Antibody design against YfcL

The target is the YfcL protein from Neptunomonas, possibly one domain of it: MPKTNGDTLYNWLLQQELQGDDDRRFYSSYLLGHVSLALADTEELPEQFIERLNQGLNDAIPDDKLSEKDIEGIHALLAEGLK

The starting antibody Fv, numbered sequentially along each chain, is: VH: DVQLQESGPSLVKPSQTLSLTCSVTGDSELADGVSWIRKFPGNRLEYMGFVDKDGNTYYNPSLKSRISITRDTSKNQYYLDLNSVTTEDTATYYCANPFLNYWGQGTLVTVSA VL: DIVLTQSPATLSVTPGNSVSLSCRASQSIVNYLHWYQQKSHESPRLLIKYASLLQSGIPSRFSGSGSGTDFTLSINSVETEDFGMYFCQQSFDDPLTFGGGTKLEIK

Folding the sequences together gives this model.
């Protein structure tokens, strides 16, 4: 299975939320919501977690009217967590 | 909106230093630093590096010993220096914001004796 | 470095038809794949970020799909202004890298 899974990513994001500055706390909180949804949606097929997470993010970002800076910050934090 | 514009010489001799300036105007929060990218003849693009508003830098390892990217916060200007150029450094040079959303118009630099 | 391989190198199409351009990464880049258009004598224009996020001001006939290593840019009903070069670019790992490009030309 992948080295980074949804539970590992979730716990890592919780630590970022606790110790980050205001922007990092916002980005980690936003990601935690989407990670939780993707984990719930992929309980029976965990190998689909990453794809479902990214689909959820791309669907939600336009509706949440995030600035370009926030979109980039969210994705940068996610990339850190997936490495 | 943010606007970026490259300036500098269009011709540089081999072994010299290529020096370019990127001037940033408009909404400064959108330009949280500058990246430099070049496009070679034949349409190959190469990411060169960045400097952010705090002065932190990243350089592509392929250029590490020759590249310097700096800034002057008082002028909202960013600089590229590429040392010891050869004809293989002939390219169109672009500056862009770090996320590559906003690009300058590009400036052709030819390295020729 | 992560290598992005674009295919085909050249794609000839009659306006009104639809096309798909391929970008393949040498390792998984998740969805950190972005698409640019560059016409002659212009700077690159961002079309799509993160595989499928259409950028403001870009016509809806452009769309992107894929994840992991295989990505596609689709242009529904190609218009004459769409001819030019298309590049993919990854932002998952340093250095940022670009594909070699696909030239979209009139048939």
């Amino acid at each position: 299975m992948p080295k980074t899974n949804g539970d590992t990513l979730y716990n890592w994001l919780l630590q970022q939320e606790l110790q980050g500055d205001d922007d990092r706390r916002f980005y980690s909180s936003y990601l935690l919501g989407h990670v939780s949804l993707a984990l719930a949606d992929t309980e029976e097929l965990p190998e689909q977690f990453i794809e479902r997470l990214n689909q959820g993010l791309n669907d939600a970002i336009p509706d949440d009217k995030l600035s370009e800076k926030d979109i980039e910050g969210i994705h940068a934090l996610l990339a850190e967590g997936l490495k | 909106d943010v606007q970026l514009q490259e300036s500098g010489p269009s011709l540089v001799k081999p072994s010299q230093t290529l020096s370019l300036t990127c001037s940033v105007t408009g909404d400064s929060e959108l330009a949280d630093g500058v990246s430099w990218i070049r496009k070679f003849p034949g349409n190959r693009l190469e990411y060169m590096g960045f400097v952010d508003k705090d002065g932190n830098t990243y350089y592509n390892p392929s250029l590490k010993s020759r590249i310097s990217i700096t800034r002057d916060t008082s002028k909202n200007q960013y600089y590229l220096d590429l040392n010891s150029v050869t004809t293989e450094d002939t390219a169109t040079y672009y500056c862009a914001n770090p996320f590559l959303n906003y690009w300058g118009q590009g400036t052709l630099v030819t390295v020729s004796a | 470095d992560i290598v992005l391989t674009q295919s085909p190198a050249t794609l000839s199409v009659t306006p009104g038809n639809s096309v798909s351009l391929s970008c393949r990464a040498s390792q998984s880049i998740v969805n950190y794949l972005h698409w640019y258009q560059q016409k002659s004598h212009e700077s690159p224009r961002l079309l799509i970020k993160y595989a499928s996020l259409l950028q403001s001001g870009i016509p809806s006939r452009f769309s992107g799909s894929g994840s992991g290593t295989d990505f596609t840019l689709s242009i529904n009903s190609v218009e004459t202004e769409d001819f030019g070069m298309y590049f993919c670019q990854q932002s998952f790992d340093d250095p940022l890298t670009f594909g070699g490009g696909t030239k979209l030309e009139i048939k």

Every structure and every verdict on binding here comes from computation, not from experiment.

What happens with heavy-chain Y102K, in CDR-H3? The edit is predicted to be deleterious. Tyr102 lies against the target's Glu68 and forms a hydrogen bond with it. Lysine might seem a natural partner for a glutamate, but the variant cannot be placed with confidence, so there is no evidence of a salt bridge. A flexible, charged chain may be a poor substitute for the rigid ring. The starting sequence remains the working design.

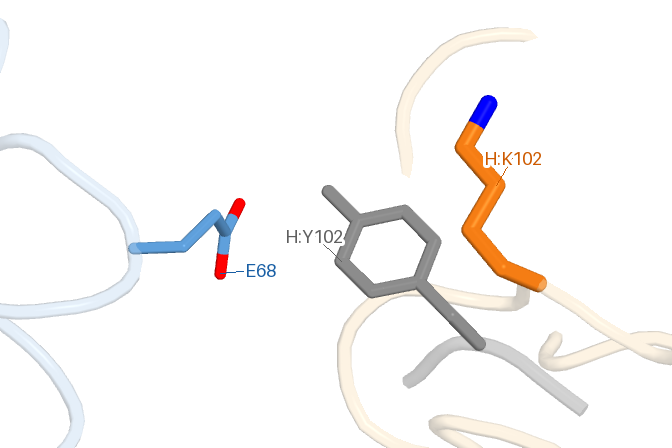
Heavy-chain Y102K beside the target's Glu68, with the old side chain in gray, the new one in orange and target residues in blue. Throughout, dashed lines are the polar contacts of just the one model drawn; the text goes by what most predictions agree on, which may be fewer bonds.

How does light-chain Y50T fare in CDR-L2? It is expected to reduce affinity sharply, and we keep tyrosine. The backbone of Tyr50 hydrogen-bonds to the target's Asn58, while its side chain hydrogen-bonds to Glu72 and rests against Glu72 and His75. The variant's binding geometry is uncertain. Threonine still has a hydroxyl, but probably lacks the reach and broad face needed to meet these helical residues.

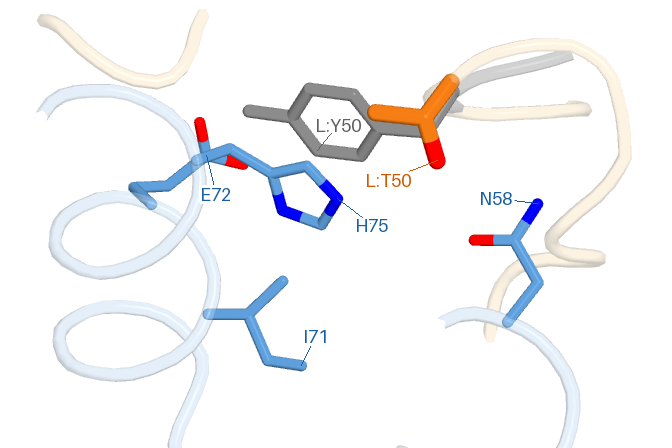
Light-chain Y50T laid onto the earlier design's pose, with the target's Asn58, Ile71, Glu72 and His75.

Suppose we remove just a hydroxyl, with heavy-chain Y102F? The prediction is neutral, and the working design is unchanged. Phe102 loses the hydrogen bond to the target's Glu68 and makes no consistent contact in its place. That bond therefore seems dispensable, at least while an aromatic ring occupies the position.

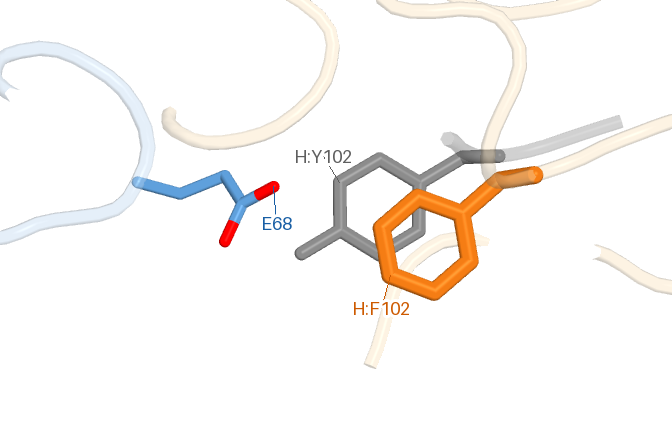
Heavy-chain Y102F with the target's Glu68.

What about light-chain Y32D, in CDR-L1? This edit is predicted to be neutral and is not carried forward. Tyr32 covers the target's His75 and Ala79 and hydrogen-bonds to the backbone there, whereas the short aspartate only grazes Ala79. Meanwhile, light-chain Phe92 comes into contact with Ala79. That might offset some of the loss, though the contacts do not fully explain the tolerance.

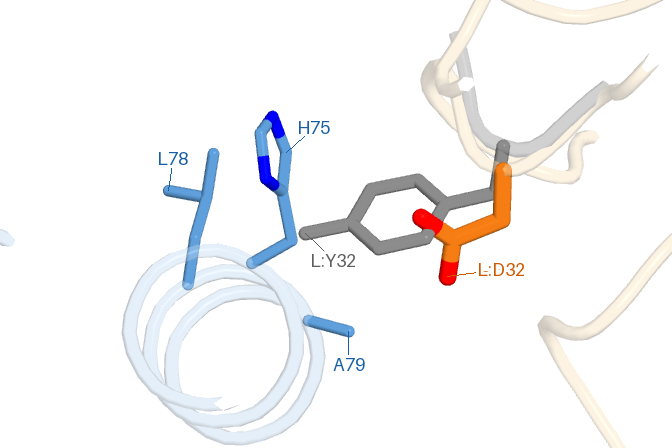
Light-chain Y32D near the target's His75, Leu78 and Ala79.

Where does heavy-chain Y102L take us? It is expected to reduce affinity, so it is set aside. Tyrosine's contacts with the target's Glu68 give way to a complex that cannot be modelled reliably. Since phenylalanine is tolerated here and leucine and lysine are not, we can infer that a flat ring matters more than hydrophobicity alone, perhaps by supporting the loop's shape.

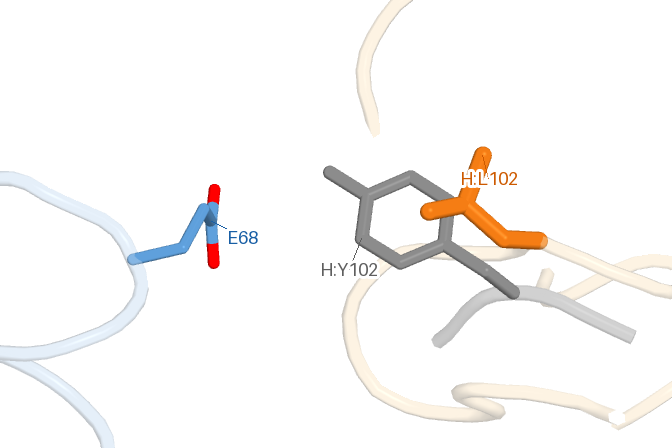
Heavy-chain Y102L next to the target's Glu68.

What do we get from heavy-chain F99K + light-chain S52N? Together they are predicted to be deleterious, and neither is kept. In the working design, Phe99 of CDR-H3 leans on the target's Glu72, and Ser52 of CDR-L2 hydrogen-bonds to the target's Asn58. Lysine could in principle pair with the acid, and asparagine could preserve the hydrogen bond, but no dependable structure emerges to show either. We cannot tell which edit carries the cost.

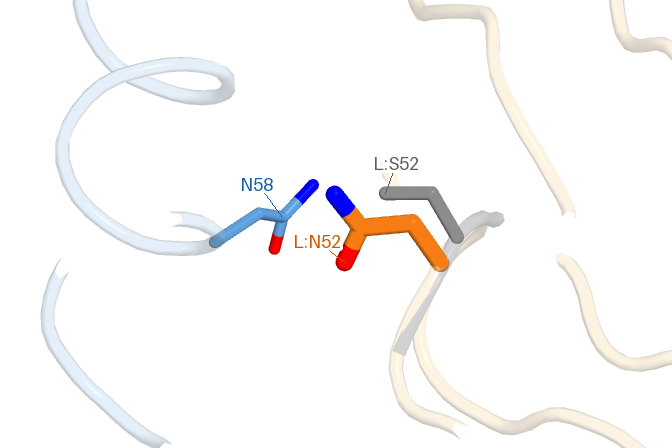
Light-chain S52N with the target's Asn58.

And if the light chain receives V30H + Y50I? The pair is expected to reduce affinity and is dropped. Val30, in CDR-L1, makes a nonpolar contact with the target's Leu82, and Tyr50 links the target's Asn58, Glu72 and His75. Neither replacement can be positioned with confidence. Losing tyrosine is a plausible cause, given the threonine result, but the more polar histidine may also contribute.

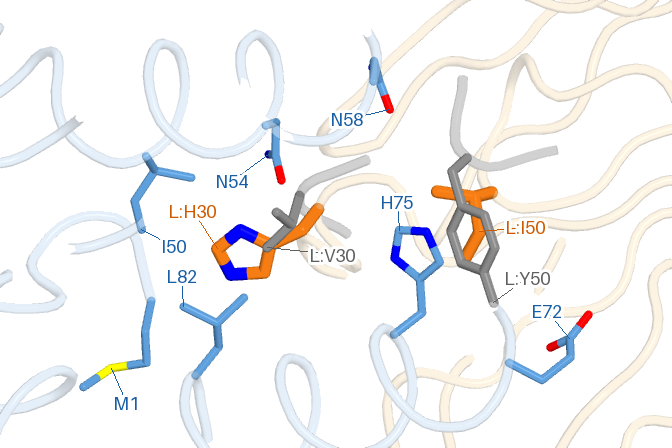
Light-chain V30H + Y50I among the target's Met1, Ile50, Asn54, Asn58, Glu72, His75 and Leu82.

What follows from heavy-chain P98E + light-chain D93E? The combination is predicted to be beneficial, and both edits enter the working design. Heavy-chain position 98, in CDR-H3, has no lasting contact with the target as either proline or glutamate. In CDR-L3, Asp93 only brushes the target's Lys83, and Glu93 makes no persistent contact at all. The contacts do not explain the gain. Altered loop flexibility or longer-range electrostatics could be involved, and neither edit can be credited alone.

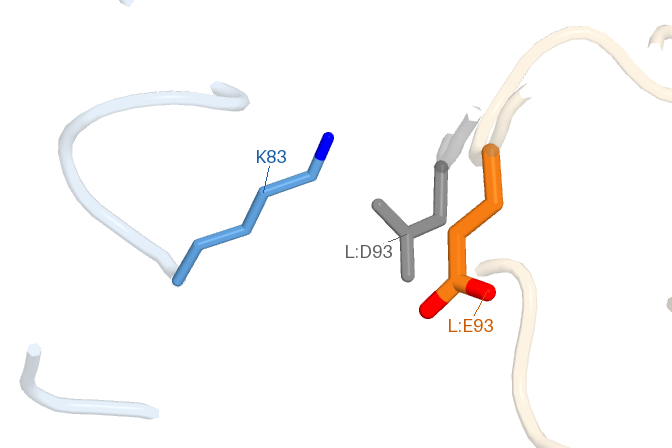
Light-chain D93E near the target's Lys83.

How does the interface respond to light-chain S52L? The edit is predicted to be deleterious, so serine stays. Leucine still touches the target's Asn58, but its hydrocarbon side chain cannot make serine's hydrogen bond. The backbone hydrogen bond from light-chain Tyr50 to Asn58 disappears too. One substitution thus removes two polar links, suggesting that this target amide is best met by a small polar neighbor.

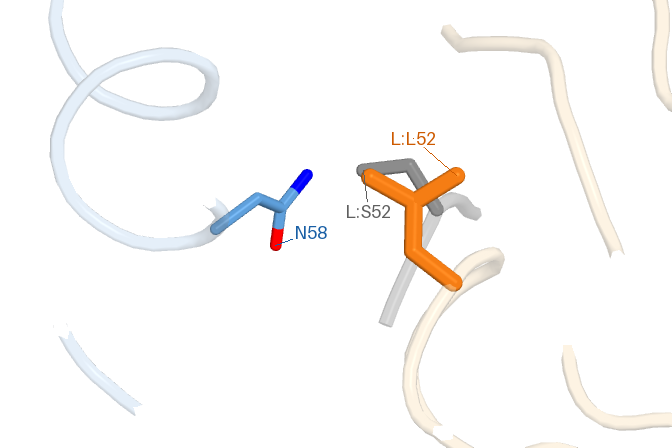
Light-chain S52L beside the target's Asn58.

What is the effect of light-chain Y32F? It is expected to enhance affinity and joins the working design. Phenylalanine gives up the hydrogen bonding to the target backbone but keeps its ring against the target's His75 and Ala79. Nearby, light-chain Leu53 gains contact with the target's Asn58. The ring seems sufficient for this stretch of helix, and removing the hydroxyl may let the surfaces settle a little differently.

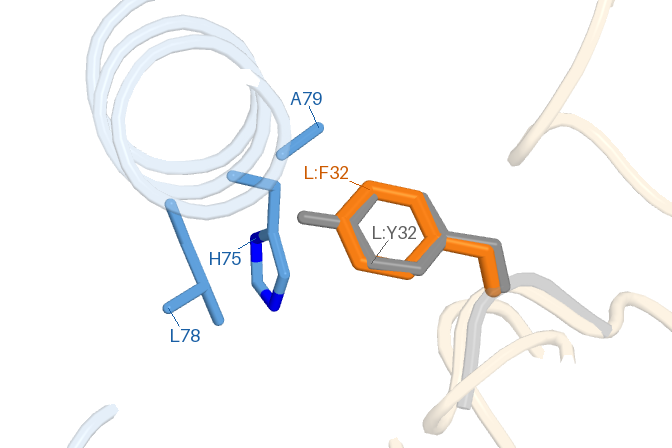
Light-chain Y32F with the target's His75, Leu78 and Ala79.

Now consider light-chain F92W, in CDR-L3: what does a larger ring do? The edit is predicted to be beneficial, and we carry it forward. Phe92 touches the target's Ala79 and Lys83, with a backbone hydrogen bond to Lys83. Tryptophan retains all of this and also reaches the target's Leu82. Its broader surface probably covers more of the nonpolar patch where the helix ends.

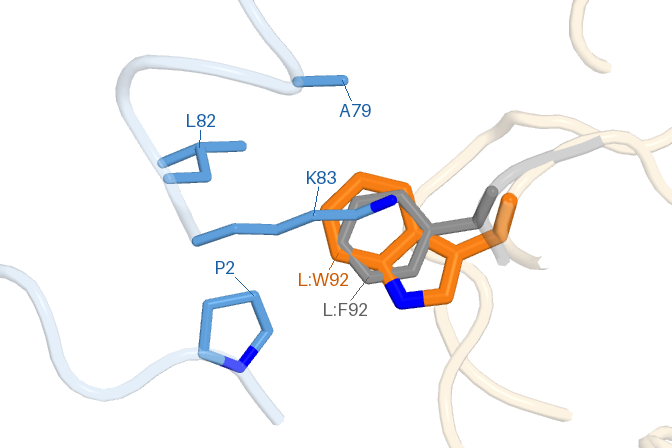
Light-chain F92W among the target's Pro2, Ala79, Leu82 and Lys83.

What would you expect from light-chain Y50R? A large loss of affinity is predicted, and the working design stands. By now Tyr50 touches the target's Ile71 as well as Glu72 and His75, and it keeps its hydrogen bonds to Asn58 and Glu72. Arginine offers length and a positive charge, yet its variant has no trustworthy placement. The target's Glu72 already forms a salt bridge with light-chain Lys49, a framework residue, so a second cation may add little while sacrificing the ring's fit.

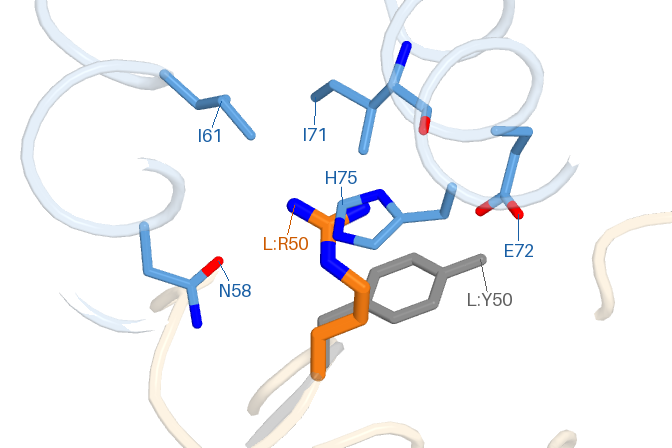
Light-chain Y50R laid onto the earlier design's pose, with the target's Asn58, Ile61, Ile71, Glu72 and His75.

What if the hydroxyl returns, through light-chain F32Y? This is predicted to be neutral, and phenylalanine stays in the working design. Tyrosine restores the hydrogen bonding to the target backbone at His75 and Ala79, and both rings lie against those residues. The earlier advantage of phenylalanine is not evident now that light-chain Trp92 is present, so we should treat it as uncertain or dependent on context.

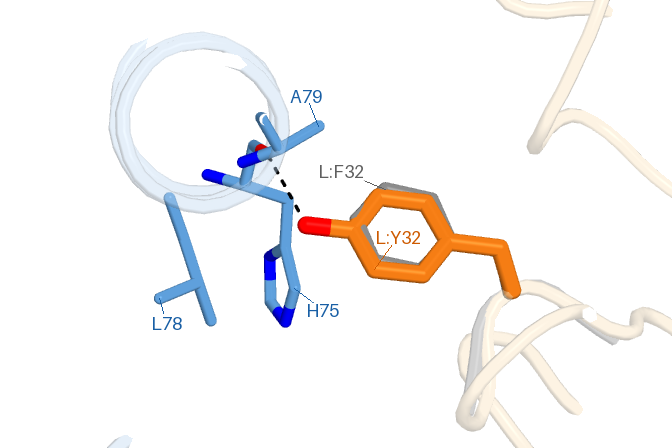
Light-chain F32Y beside the target's His75, Leu78 and Ala79.

How do light-chain F32I + W92Y work out together? They are predicted to be strongly deleterious, and neither is adopted. Ile32 loses the target's His75 and scarcely reaches Ala79. Tyr92 keeps side-chain contact with the target's Lys83 but gives up Ala79, Leu82 and the backbone hydrogen bond. Farther away, heavy-chain Tyr102 loses its hold on the target's Glu68, although light-chain Asn31 gains a hydrogen bond to the target's Asn54. Shrinking both side chains appears to unsettle the wider interface, but their shares of the loss cannot be separated.

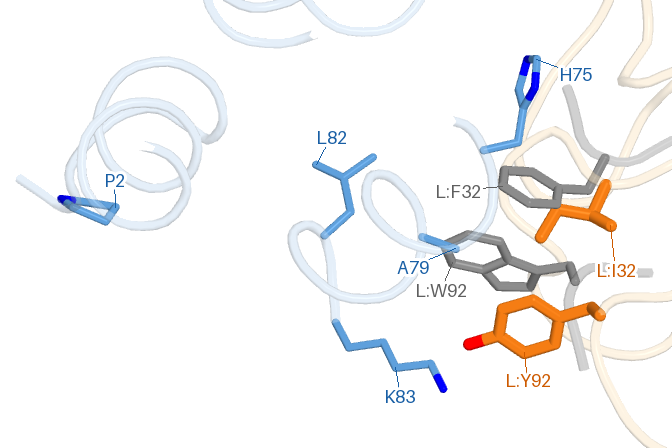
Light-chain F32I + W92Y with the target's Pro2, His75, Ala79, Leu82 and Lys83.

What does light-chain F32L do by itself? It is expected to reduce affinity greatly, so we retain phenylalanine. Leucine still meets the target's Ala79 but no longer reaches His75. Light-chain Asn31 again picks up a hydrogen bond to the target's Asn54, evidently without making up the difference. In this design, a branched nonpolar side chain seems unable to replace a ring spanning both helical residues.

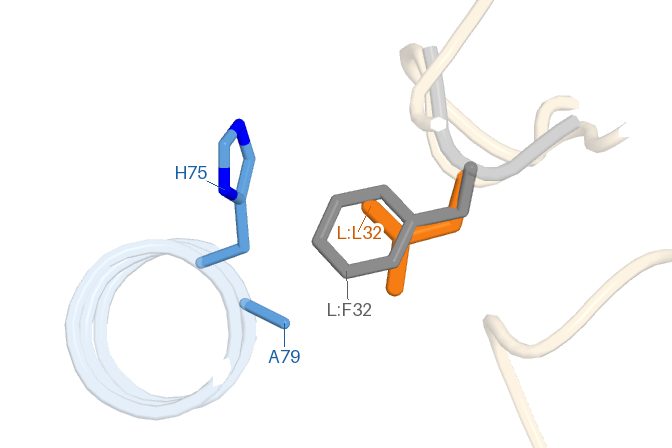
Light-chain F32L near the target's His75 and Ala79.

Where does light-chain Y50Q leave us? The prediction is strongly deleterious, and tyrosine is kept. Glutamine preserves the backbone hydrogen bond to the target's Asn58 and the contact with His75. It loses the target's Ile71 and Glu72, including the hydrogen bond to the latter. This suggests that much of tyrosine's value lies in engaging several residues of the helix at once.

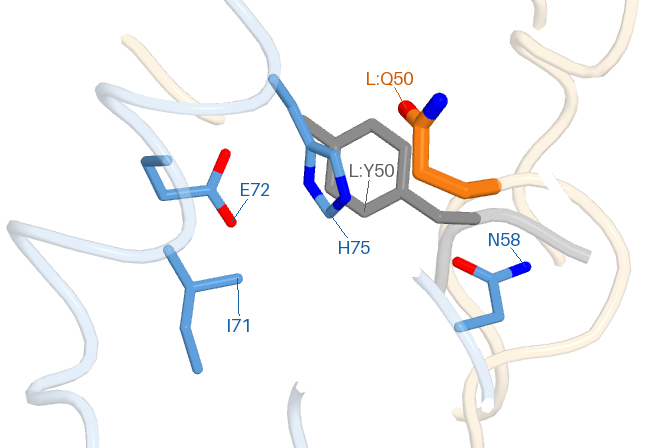
Light-chain Y50Q with the target's Asn58, Ile71, Glu72 and His75.

And how does light-chain F32N fare? It is expected to reduce affinity substantially and is not retained. Where phenylalanine covers the target's His75 and Ala79, asparagine makes no stable contact, and light-chain Asn31 once more gains its hydrogen bond to the target's Asn54. Recall that the similarly sized aspartate is neutral in the starting design. The need for a ring may therefore depend on the surroundings, such as light-chain Trp92, or aspartate's charge may matter; these comparisons do not settle it.

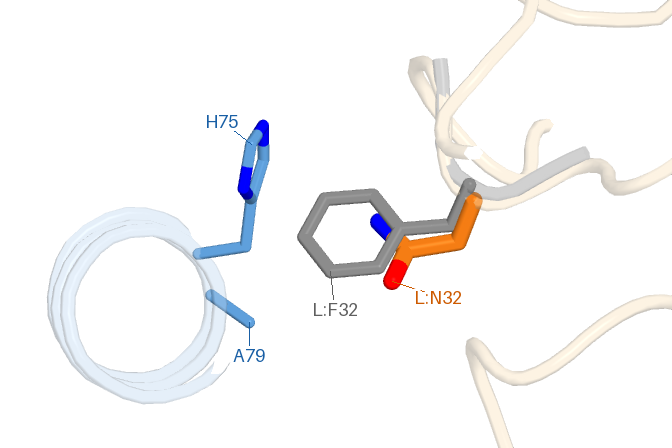
Light-chain F32N beside the target's His75 and Ala79.

The best design overall carries heavy-chain P98E with light-chain Y32F + F92W + D93E. Its interface is modelled with confidence, and it is expected to enhance affinity greatly relative to the start.

Its sequence is: VH: DVQLQESGPSLVKPSQTLSLTCSVTGDSELADGVSWIRKFPGNRLEYMGFVDKDGNTYYNPSLKSRISITRDTSKNQYYLDLNSVTTEDTATYYCANEFLNYWGQGTLVTVSA VL: DIVLTQSPATLSVTPGNSVSLSCRASQSIVNFLHWYQQKSHESPRLLIKYASLLQSGIPSRFSGSGSGTDFTLSINSVETEDFGMYFCQQSWEDPLTFGGGTKLEIK

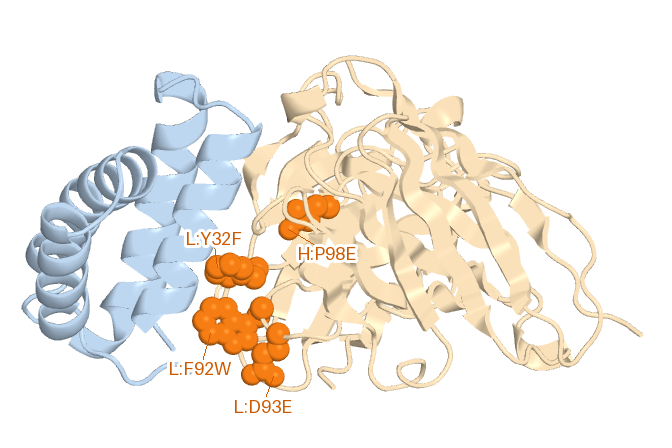
The whole final complex, with the target in pale blue, the binder in pale orange and side chains that differ from the start as orange spheres.

So what does this target want from a binder? The predictions favor an interface carried mainly by light-chain aromatic rings. Tyr50 spans the target's Ile71, Glu72 and His75 while its backbone holds Asn58, and every design that replaces it is predicted to bind less well. Light-chain position 32 favors phenylalanine or tyrosine over the target's His75 and Ala79, and light-chain position 92 favors tryptophan across Ala79, Leu82 and Lys83.

Around these rings, the predictions favor light-chain Ser52 as a small hydrogen-bonding partner for the target's Asn58, and an aromatic residue at heavy-chain position 102, with the hydroxyl optional. The final model also retains light-chain Lys49 and heavy-chain Phe99 at the target's Glu72, light-chain Val30 at Pro2 and Leu82, light-chain Asn31 at Asn54, and light-chain Leu53 at Asn58, Ile61 and Pro62, though none is tested alone. Heavy-chain Glu98 and light-chain Glu93 are favored as a pair, for reasons that remain unclear.

The predictions argue against trading a ring for a positive charge merely because a target glutamate is close, against leucine at light-chain position 52, and against giving up the ring at light-chain position 32 once the other improvements are in place.